Q: The target is an Immunity protein 35 domain-containing protein from Pseudomonadota, possibly just one domain of it.

Target sequence: MPAITAADAFSLAQERLTQLARSANEQFEFLVDETREVEQGWVFFFNSVDFVRTRNPLYALAGNGPIFVSLEGKILSLPSTIPWEDSLRQYLLRRG

Starting minibinder: EEYKKLKSAYELLQAIKEHGSQFAVRIDEDGNIKAKDLETGEEYIVENASDEEKDFIFKKLRRV

The predicted pose of the binder on its target:
């Protein structure tokens, strides 16, 4: 199957973020300038709406690991307790 | 407000690792570290956290 587009990946990530926000009764937004395009897909970072809009560190959340979307459209939340690069590497090794 | 009280930011980090899930961790105006499990909604607090505890938890959980 052909790879999905970046716009498709963002839509999938938004769907996941909306689900997380509803489940936790939180308000999140993507830090779109922080998006990482990698060979195998995209990594989308997010934080509280208040932090994203004001950049006031009082509103900054931790522990909310980023959302990875693969070229095939698979969606995965990466853990926050190790660097996202290491988490993604481990996932890709298991896949392979 | 039904927070599970923890003794330190270290205990909070261990709880986050044990759950293996996503959390929203923040500092409130009174200097408490508050955390919410994004899947279950379970809430935790470290009351009157020191500056060192705040730095510790944010360094350990913010791996960009």
């Amino acid at each position: 199957m052909p790879a999905i587009t970046a716009a498709d990946a963002f839509s999938l990530a938004q769907e996941r973020l909306t689900q997380l926000a509803r489940s936790a009764n939180e308000q999140f937004e993507f830090l779109v300038d922080e998006t990482r395009e990698v060979e195998q897909g995209w990594v989308f970072f997010f934080n509280s709406v208040d932090f994203v809009r004001t950049r006031n560190p009082l509103y900054a959340l931790a522990g909310n690991g980023p959302i990875f979307v693969s070229l095939e459209g698979k969606i995965l939340s990466l853990p926050s307790t190790i660097p996202w690069e290491d988490s993604l590497r481990q996932y890709l090794l298991r896949r392979g | 407000e039904e927070y599970k009280k923890l003794k330190s930011a270290y205990e909070l980090l261990q709880a986050i690792k044990e759950h293996g899930s996503q959390f929203a961790v923040r500092i409130d105006e009174d200097g408490n570290i508050k955390a919410k499990d994004l899947e279950t909604g379970e809430e935790y607090i470290v009351e009157n956290a020191s500056d060192e505890e705040k730095d510790f938890i944010f360094k350990k959980l913010r791996r960009v």

A: All structures and outcomes here are computed predictions, not measurements, and real binding may differ.

Q: What does V25M/R63I do to the binder?

A: Val25, in strand 1, pairs its backbone with target Ala62, while loop residue Arg63 grazes target Ile82, Pro83 and Trp84. This step ranks lower than the start. Met25 keeps the pairing and Ile63 rests against target Ser80 and Trp84, but binder Leu61 loses target Ala62. The contacts offer no clear explanation.

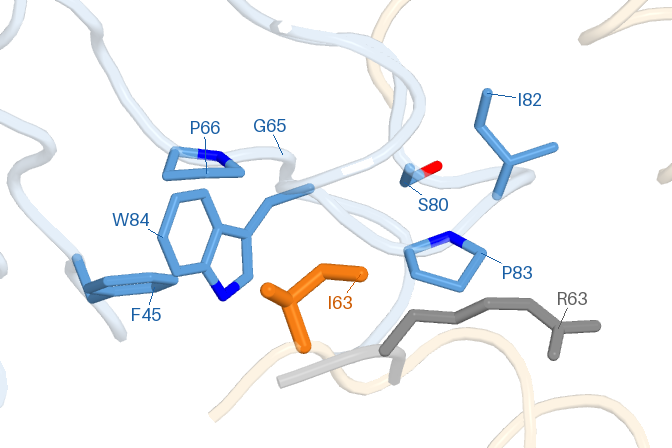
R63I near target Ser80, Ile82 and Trp84, with the old side chain gray, the new one orange and target residues blue. Only one of the repeated predictions is pictured each time, with dashes for its possible hydrogen bonds; the text goes by what most predictions agree on, which may be fewer bonds.

Q: What about L38W/F58T?

A: Loop residue Leu38 lies against target Ala24 and Phe28, and Phe58, in helix 2, against target Ala62. The pair badly underperforms in silico and has no reliable pose. Tryptophan may be too bulky, or threonine too small and polar.

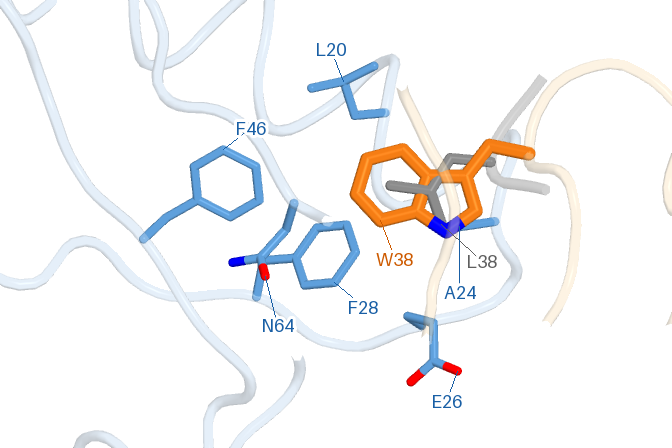
L38W beside target Leu20, Ala24 and Phe28.

Q: And R26M/F58V?

A: Arg26, in strand 1, forms a salt bridge with target Glu26 and touches target Leu61; Phe58 meets target Ala62. The step is predicted to be harmful. Met26 only brushes the target and Val58 has no lasting contact, so lost charge pairing, lost packing or both could be responsible.

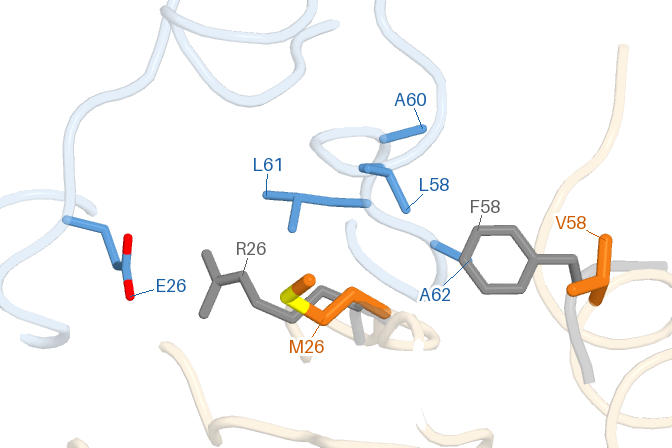
R26M/F58V with target Glu26, Leu61 and Ala62.

Q: How does A24W/K60Y fare?

A: Binder Ala24, in strand 1, touches target Leu61, and Lys60, in helix 2, skims target Ser80 and Thr81. The variant ranks far lower. Tyr60 stays peripheral, while Trp24 adds target Glu26 and Phe28, perhaps crowding a tight space.

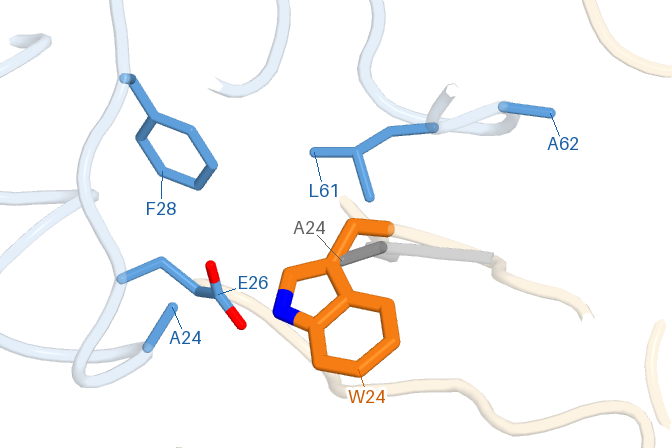
A24W among target Glu26, Phe28 and Leu61.

Q: What happens with A24L/R62V?

A: Binder Ala24 sits on target Leu61, and loop residue Arg62 grazes target Ala60 through Ala62. This underperforms in silico. Leu24 reaches target Glu26, Phe28 and Asn64, and Val62 makes a backbone hydrogen bond with target Ser80. However, binder Lys36 loses its salt bridge to target Glu26, suggesting that bulk at position 24 disturbs its neighbors.

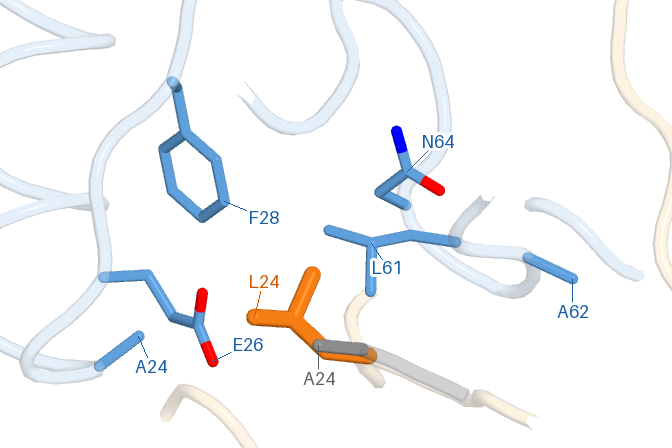
A24L with target Glu26, Phe28, Leu61 and Asn64.

Q: And A24Y/K36L?

A: Binder Ala24 contacts target Leu61. Lys36, in strand 2, bonds to the backbone of target Ala24 and pairs with target Glu26. The combination is predicted to be very harmful, leaving no dependable pose. Crowding and the missing positive charge are both plausible causes.

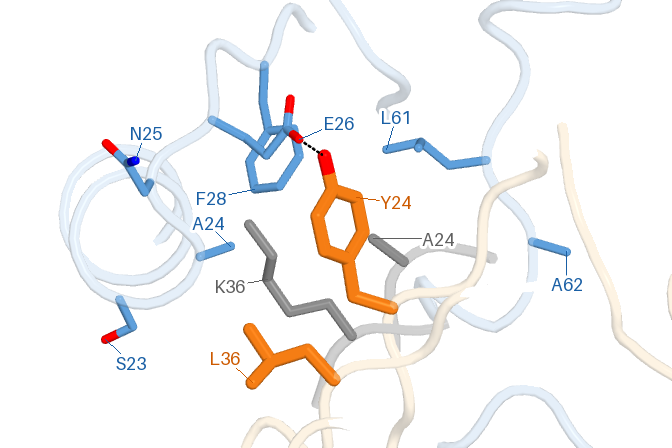
A24Y/K36L near target Ala24, Glu26 and Leu61.

Q: What comes of Q22F/R26M?

A: Loop residue Gln22 hydrogen-bonds to the target backbone at Gly65 and Leu78, and Arg26 pairs with target Glu26. The result ranks much lower and cannot be placed with confidence. Neither new side chain can make those polar interactions, which may be why.

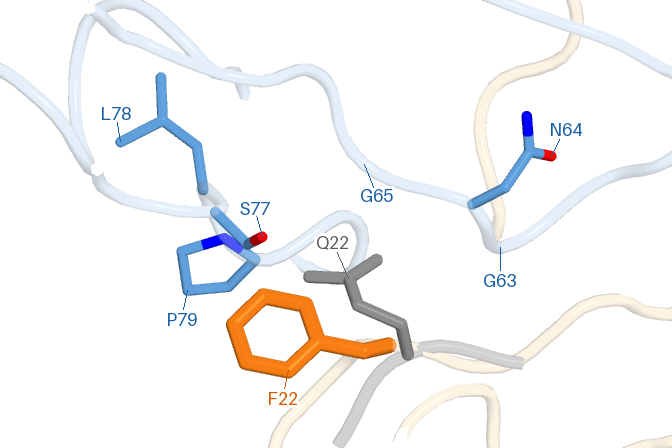
Q22F beside target Gly65, Ser77 and Leu78.

Q: How about H19L/Q22E?

A: His19, in helix 1, has no stable target contact; Gln22 bonds to target Gly65 and Leu78. This step outperforms the start in silico and becomes the parent sequence, on which new mutations are made. Glu22 keeps the Gly65 bond and trades Leu78 for target Ser77, whose hydroxyl may suit a carboxylate. Leu19 stays off the interface, though it could contribute indirectly.

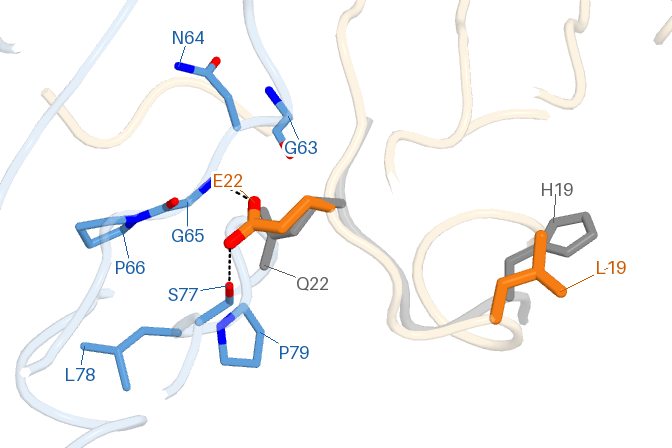
H19L/Q22E with target Gly65, Ser77 and Leu78.

Q: What does F23L/K36R do?

A: Phe23, in strand 1, pairs its backbone with target Gly63 and Asn64, and Lys36 engages target Ala24 and Glu26. The variant ranks far below the parent sequence. Leu23 preserves the backbone bonds, but Arg36, although still positive, loses the salt bridge and hydrogen bond. Lysine's geometry may matter alongside its charge.

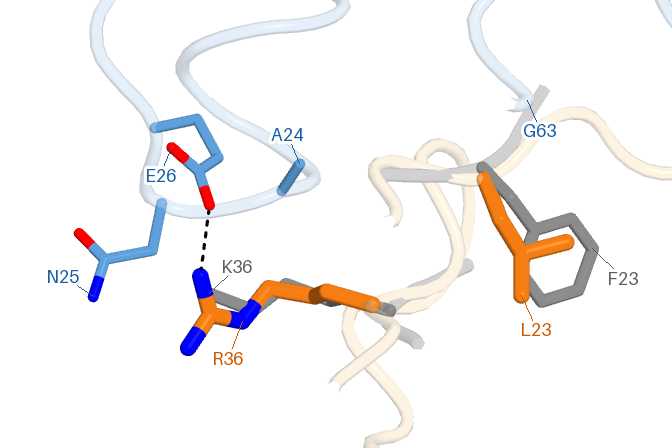
F23L/K36R near target Ala24, Glu26 and Gly63.

Q: And L38I/V64M?

A: Leu38 contacts target Ser23, Ala24 and Phe28, while terminal Val64 brushes target Leu31. These mutations are predicted to be harmful. Ile38 adds target Leu20 and a backbone bond with target Ala24, and Met64 finds target Phe45. Losses elsewhere, including binder Glu39's salt bridge to target Arg16, may outweigh those gains.

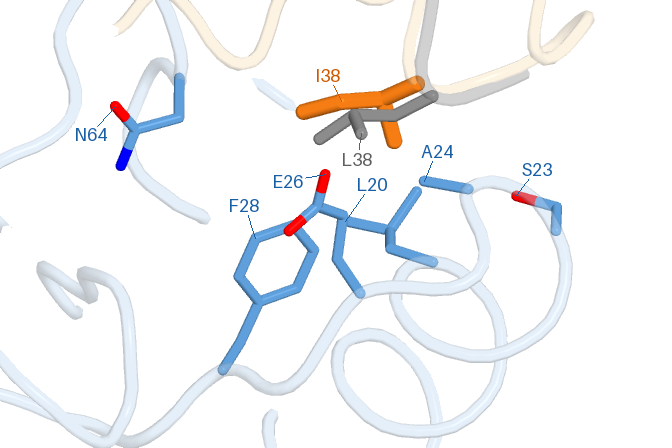
L38I among target Leu20, Ser23, Ala24 and Phe28.

Q: What about F23Q/L38Y?

A: Phe23 lies along target Gly63 and Asn64, and Leu38 against target Ala24 and Phe28. The step underperforms severely in silico, and its placement is uncertain. Glutamine may weaken hydrophobic packing, or tyrosine may fit poorly where leucine sits.

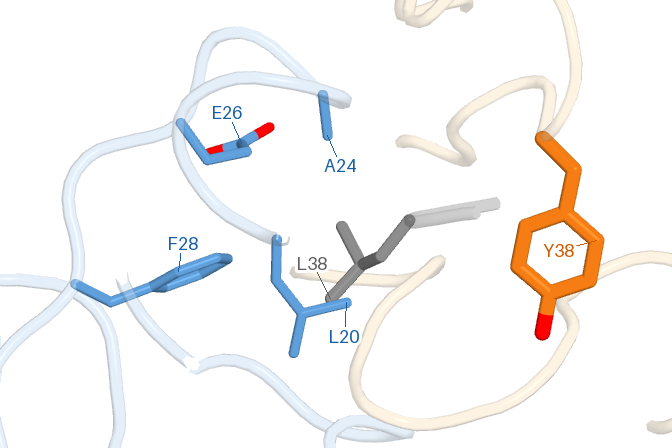
L38Y, laid onto the earlier design's pose, near target Leu20, Ala24 and Phe28.

Q: How does A24L/F58M turn out?

A: Binder Ala24 and Phe58 touch target Leu61 and Ala62, respectively. The pair ranks far lower. Leu24 leaves target Leu61 for Glu26, Phe28 and Asn64, and Met58 meets target Ala60 and Ala62. Binder Glu22 and Phe23 lose packing, so a larger residue 24 may be displacing the strand.

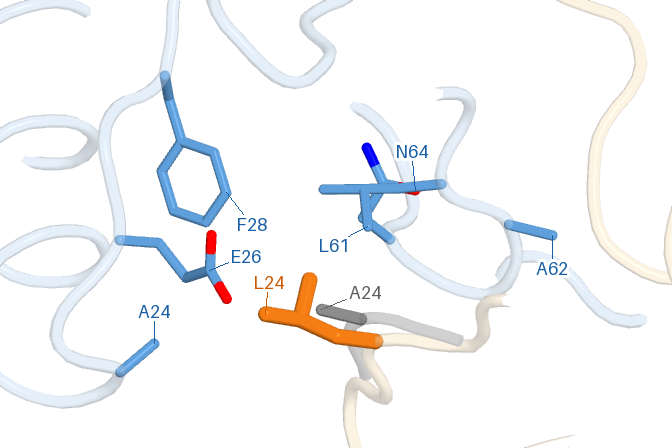
A24L beside target Glu26, Phe28 and Asn64.

Q: And E22H/R63F?

A: Glu22 hydrogen-bonds to target Gly65 and Ser77; Arg63 skims target Phe45 and Trp84. In silico, this underperforms the parent sequence. His22 bonds to the backbone of target Leu78 instead, and Phe63 finds no steady partner. Both sites may prefer flexible polar side chains to rings.

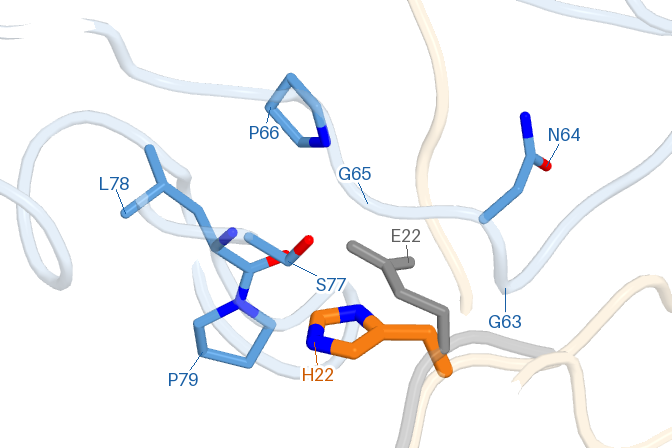
E22H with target Gly65, Ser77 and Leu78.

Q: What happens with K36R/L38M?

A: Lys36 holds target Ala24 and Glu26, and Leu38 rests on target Ala24 and Phe28. The step is predicted to be strongly harmful. Met38 adds target Leu20, and Arg36 keeps the hydrogen bond to target Ala24. Arginine again misses the salt bridge, a likely contributor.

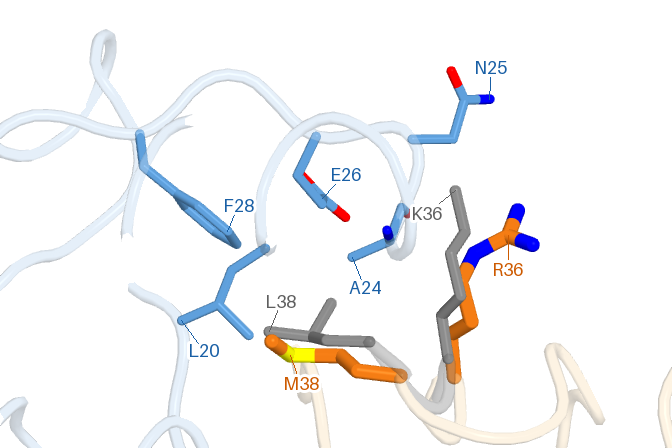
K36R/L38M near target Leu20, Ala24, Glu26 and Phe28.

Q: What of K36M/R63I?

A: Lys36 pairs with target Glu26, while Arg63 lightly touches target Phe45 and Trp84. This variant ranks lower. Met36 retains only packing against target Ala24, and Ile63 meets target Leu61 and Ala62, apparently too little to offset the lost polar bonds.

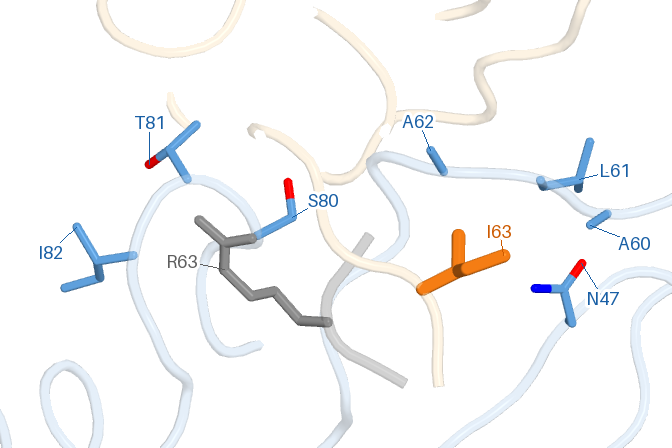
R63I with target Leu61, Ala62 and Ser80.

Q: And V25I/R63Q?

A: Val25 pairs with target Ala62, and Arg63 only grazes target Phe45 and Trp84. The step is predicted to be helpful, and both mutations join the parent sequence. Ile25 keeps the pairing and adds target Gly63. Gln63 lies against target Phe45 and hydrogen-bonds to the target backbone at Ser80, Ile82 and Trp84. An amide, able to donate and accept hydrogen bonds, probably suits this stretch, though neither mutation is tested alone.

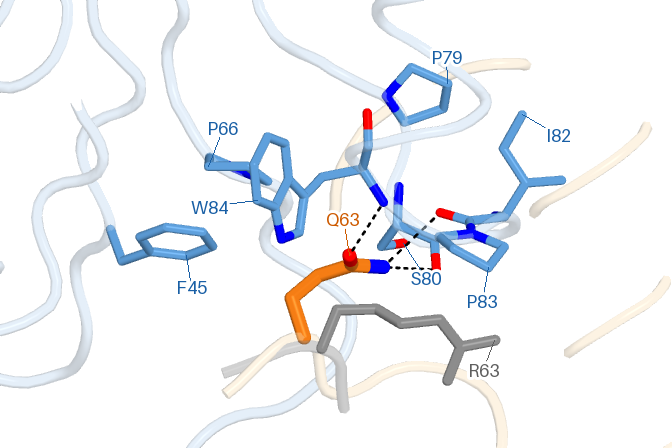
R63Q among target Phe45, Ser80, Ile82 and Trp84.

Q: How does F58W/R62V do?

A: Phe58 covers target Ala60, Leu61 and Ala62, which Arg62 merely brushes. The pair is predicted to be harmless, ranking about level, and is not carried forward. Trp58 covers the same residues and Val62 touches target Ala62, suggesting that either aromatic ring can serve at position 58.

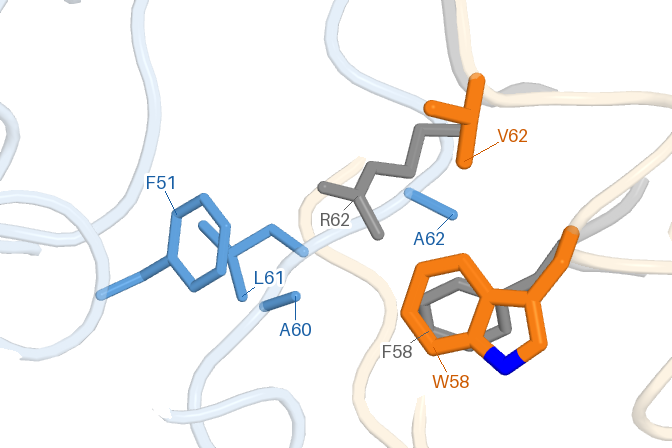
F58W/R62V beside target Phe51, Ala60, Leu61 and Ala62.

Q: What about K4I/I16V?

A: Lys4, in a loop near the binder's N-terminus, has no persistent target contact, and Ile16, in helix 1, skims target Thr81. The variant ranks higher and becomes the parent sequence. Ile4 remains off the interface, Val16 grazes target Ser80 and Thr81, and binder Ile25 loses target Gly63. These contacts do not explain the gain.

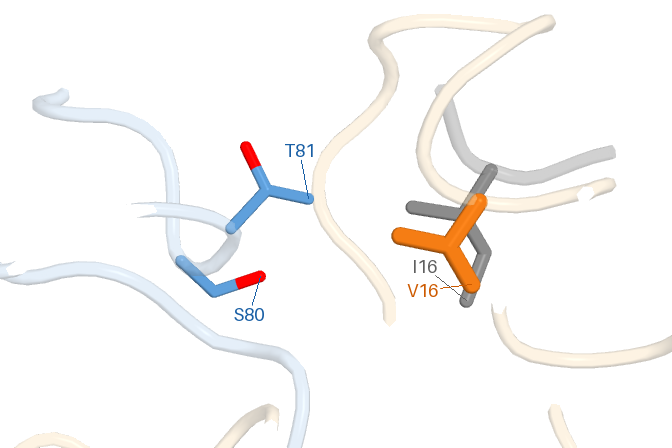
I16V near target Ser80 and Thr81.

Q: Which design is best overall?

A: The one carrying K4I/I16V/H19L/Q22E/V25I/R63Q. It ranks far higher than the start, and its interface is predicted with confidence.

Final sequence: EEYIKLKSAYELLQAVKELGSEFAIRIDEDGNIKAKDLETGEEYIVENASDEEKDFIFKKLRQV

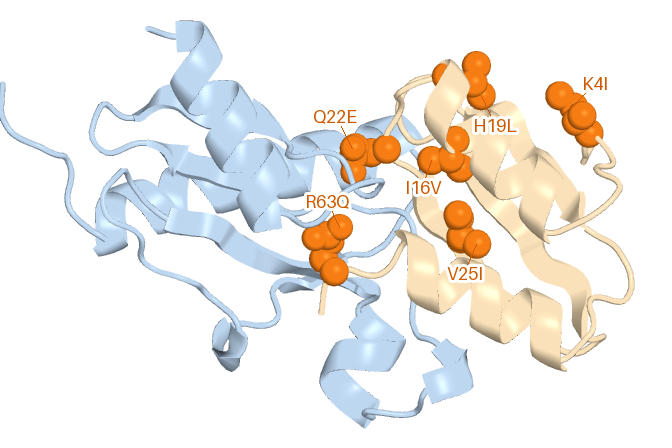
The final complex, with the target pale blue, the binder pale orange and side chains that differ from the start as orange spheres.

Q: What does this target want from a binder?

A: The predictions favor a strand whose backbone, at binder Phe23 and Ile25, pairs with target Ala62 through Asn64, with a small alanine at binder position 24. Target Glu26 is best met by the positive charges of binder Arg26 and Lys36. For packing, they favor binder Leu38 against target Ala24 and Phe28, an aromatic residue 58 over target Ala60 through Ala62, and binder Lys17 and Leu61 against target Thr81. Polar side chains complete the interface: binder Glu22 by target Gly65 and Ser77, and binder Gln63 along the target backbone from Ser80 to Trp84.

The predictions disfavor enlarging binder residue 24, replacing Leu38, swapping Lys36 even for arginine, removing the charge at 26 or the rings at 23 and 58, and placing rings at 22 or hydrophobic residues at 63. Because every step pairs mutations, these preferences for individual positions remain inferences.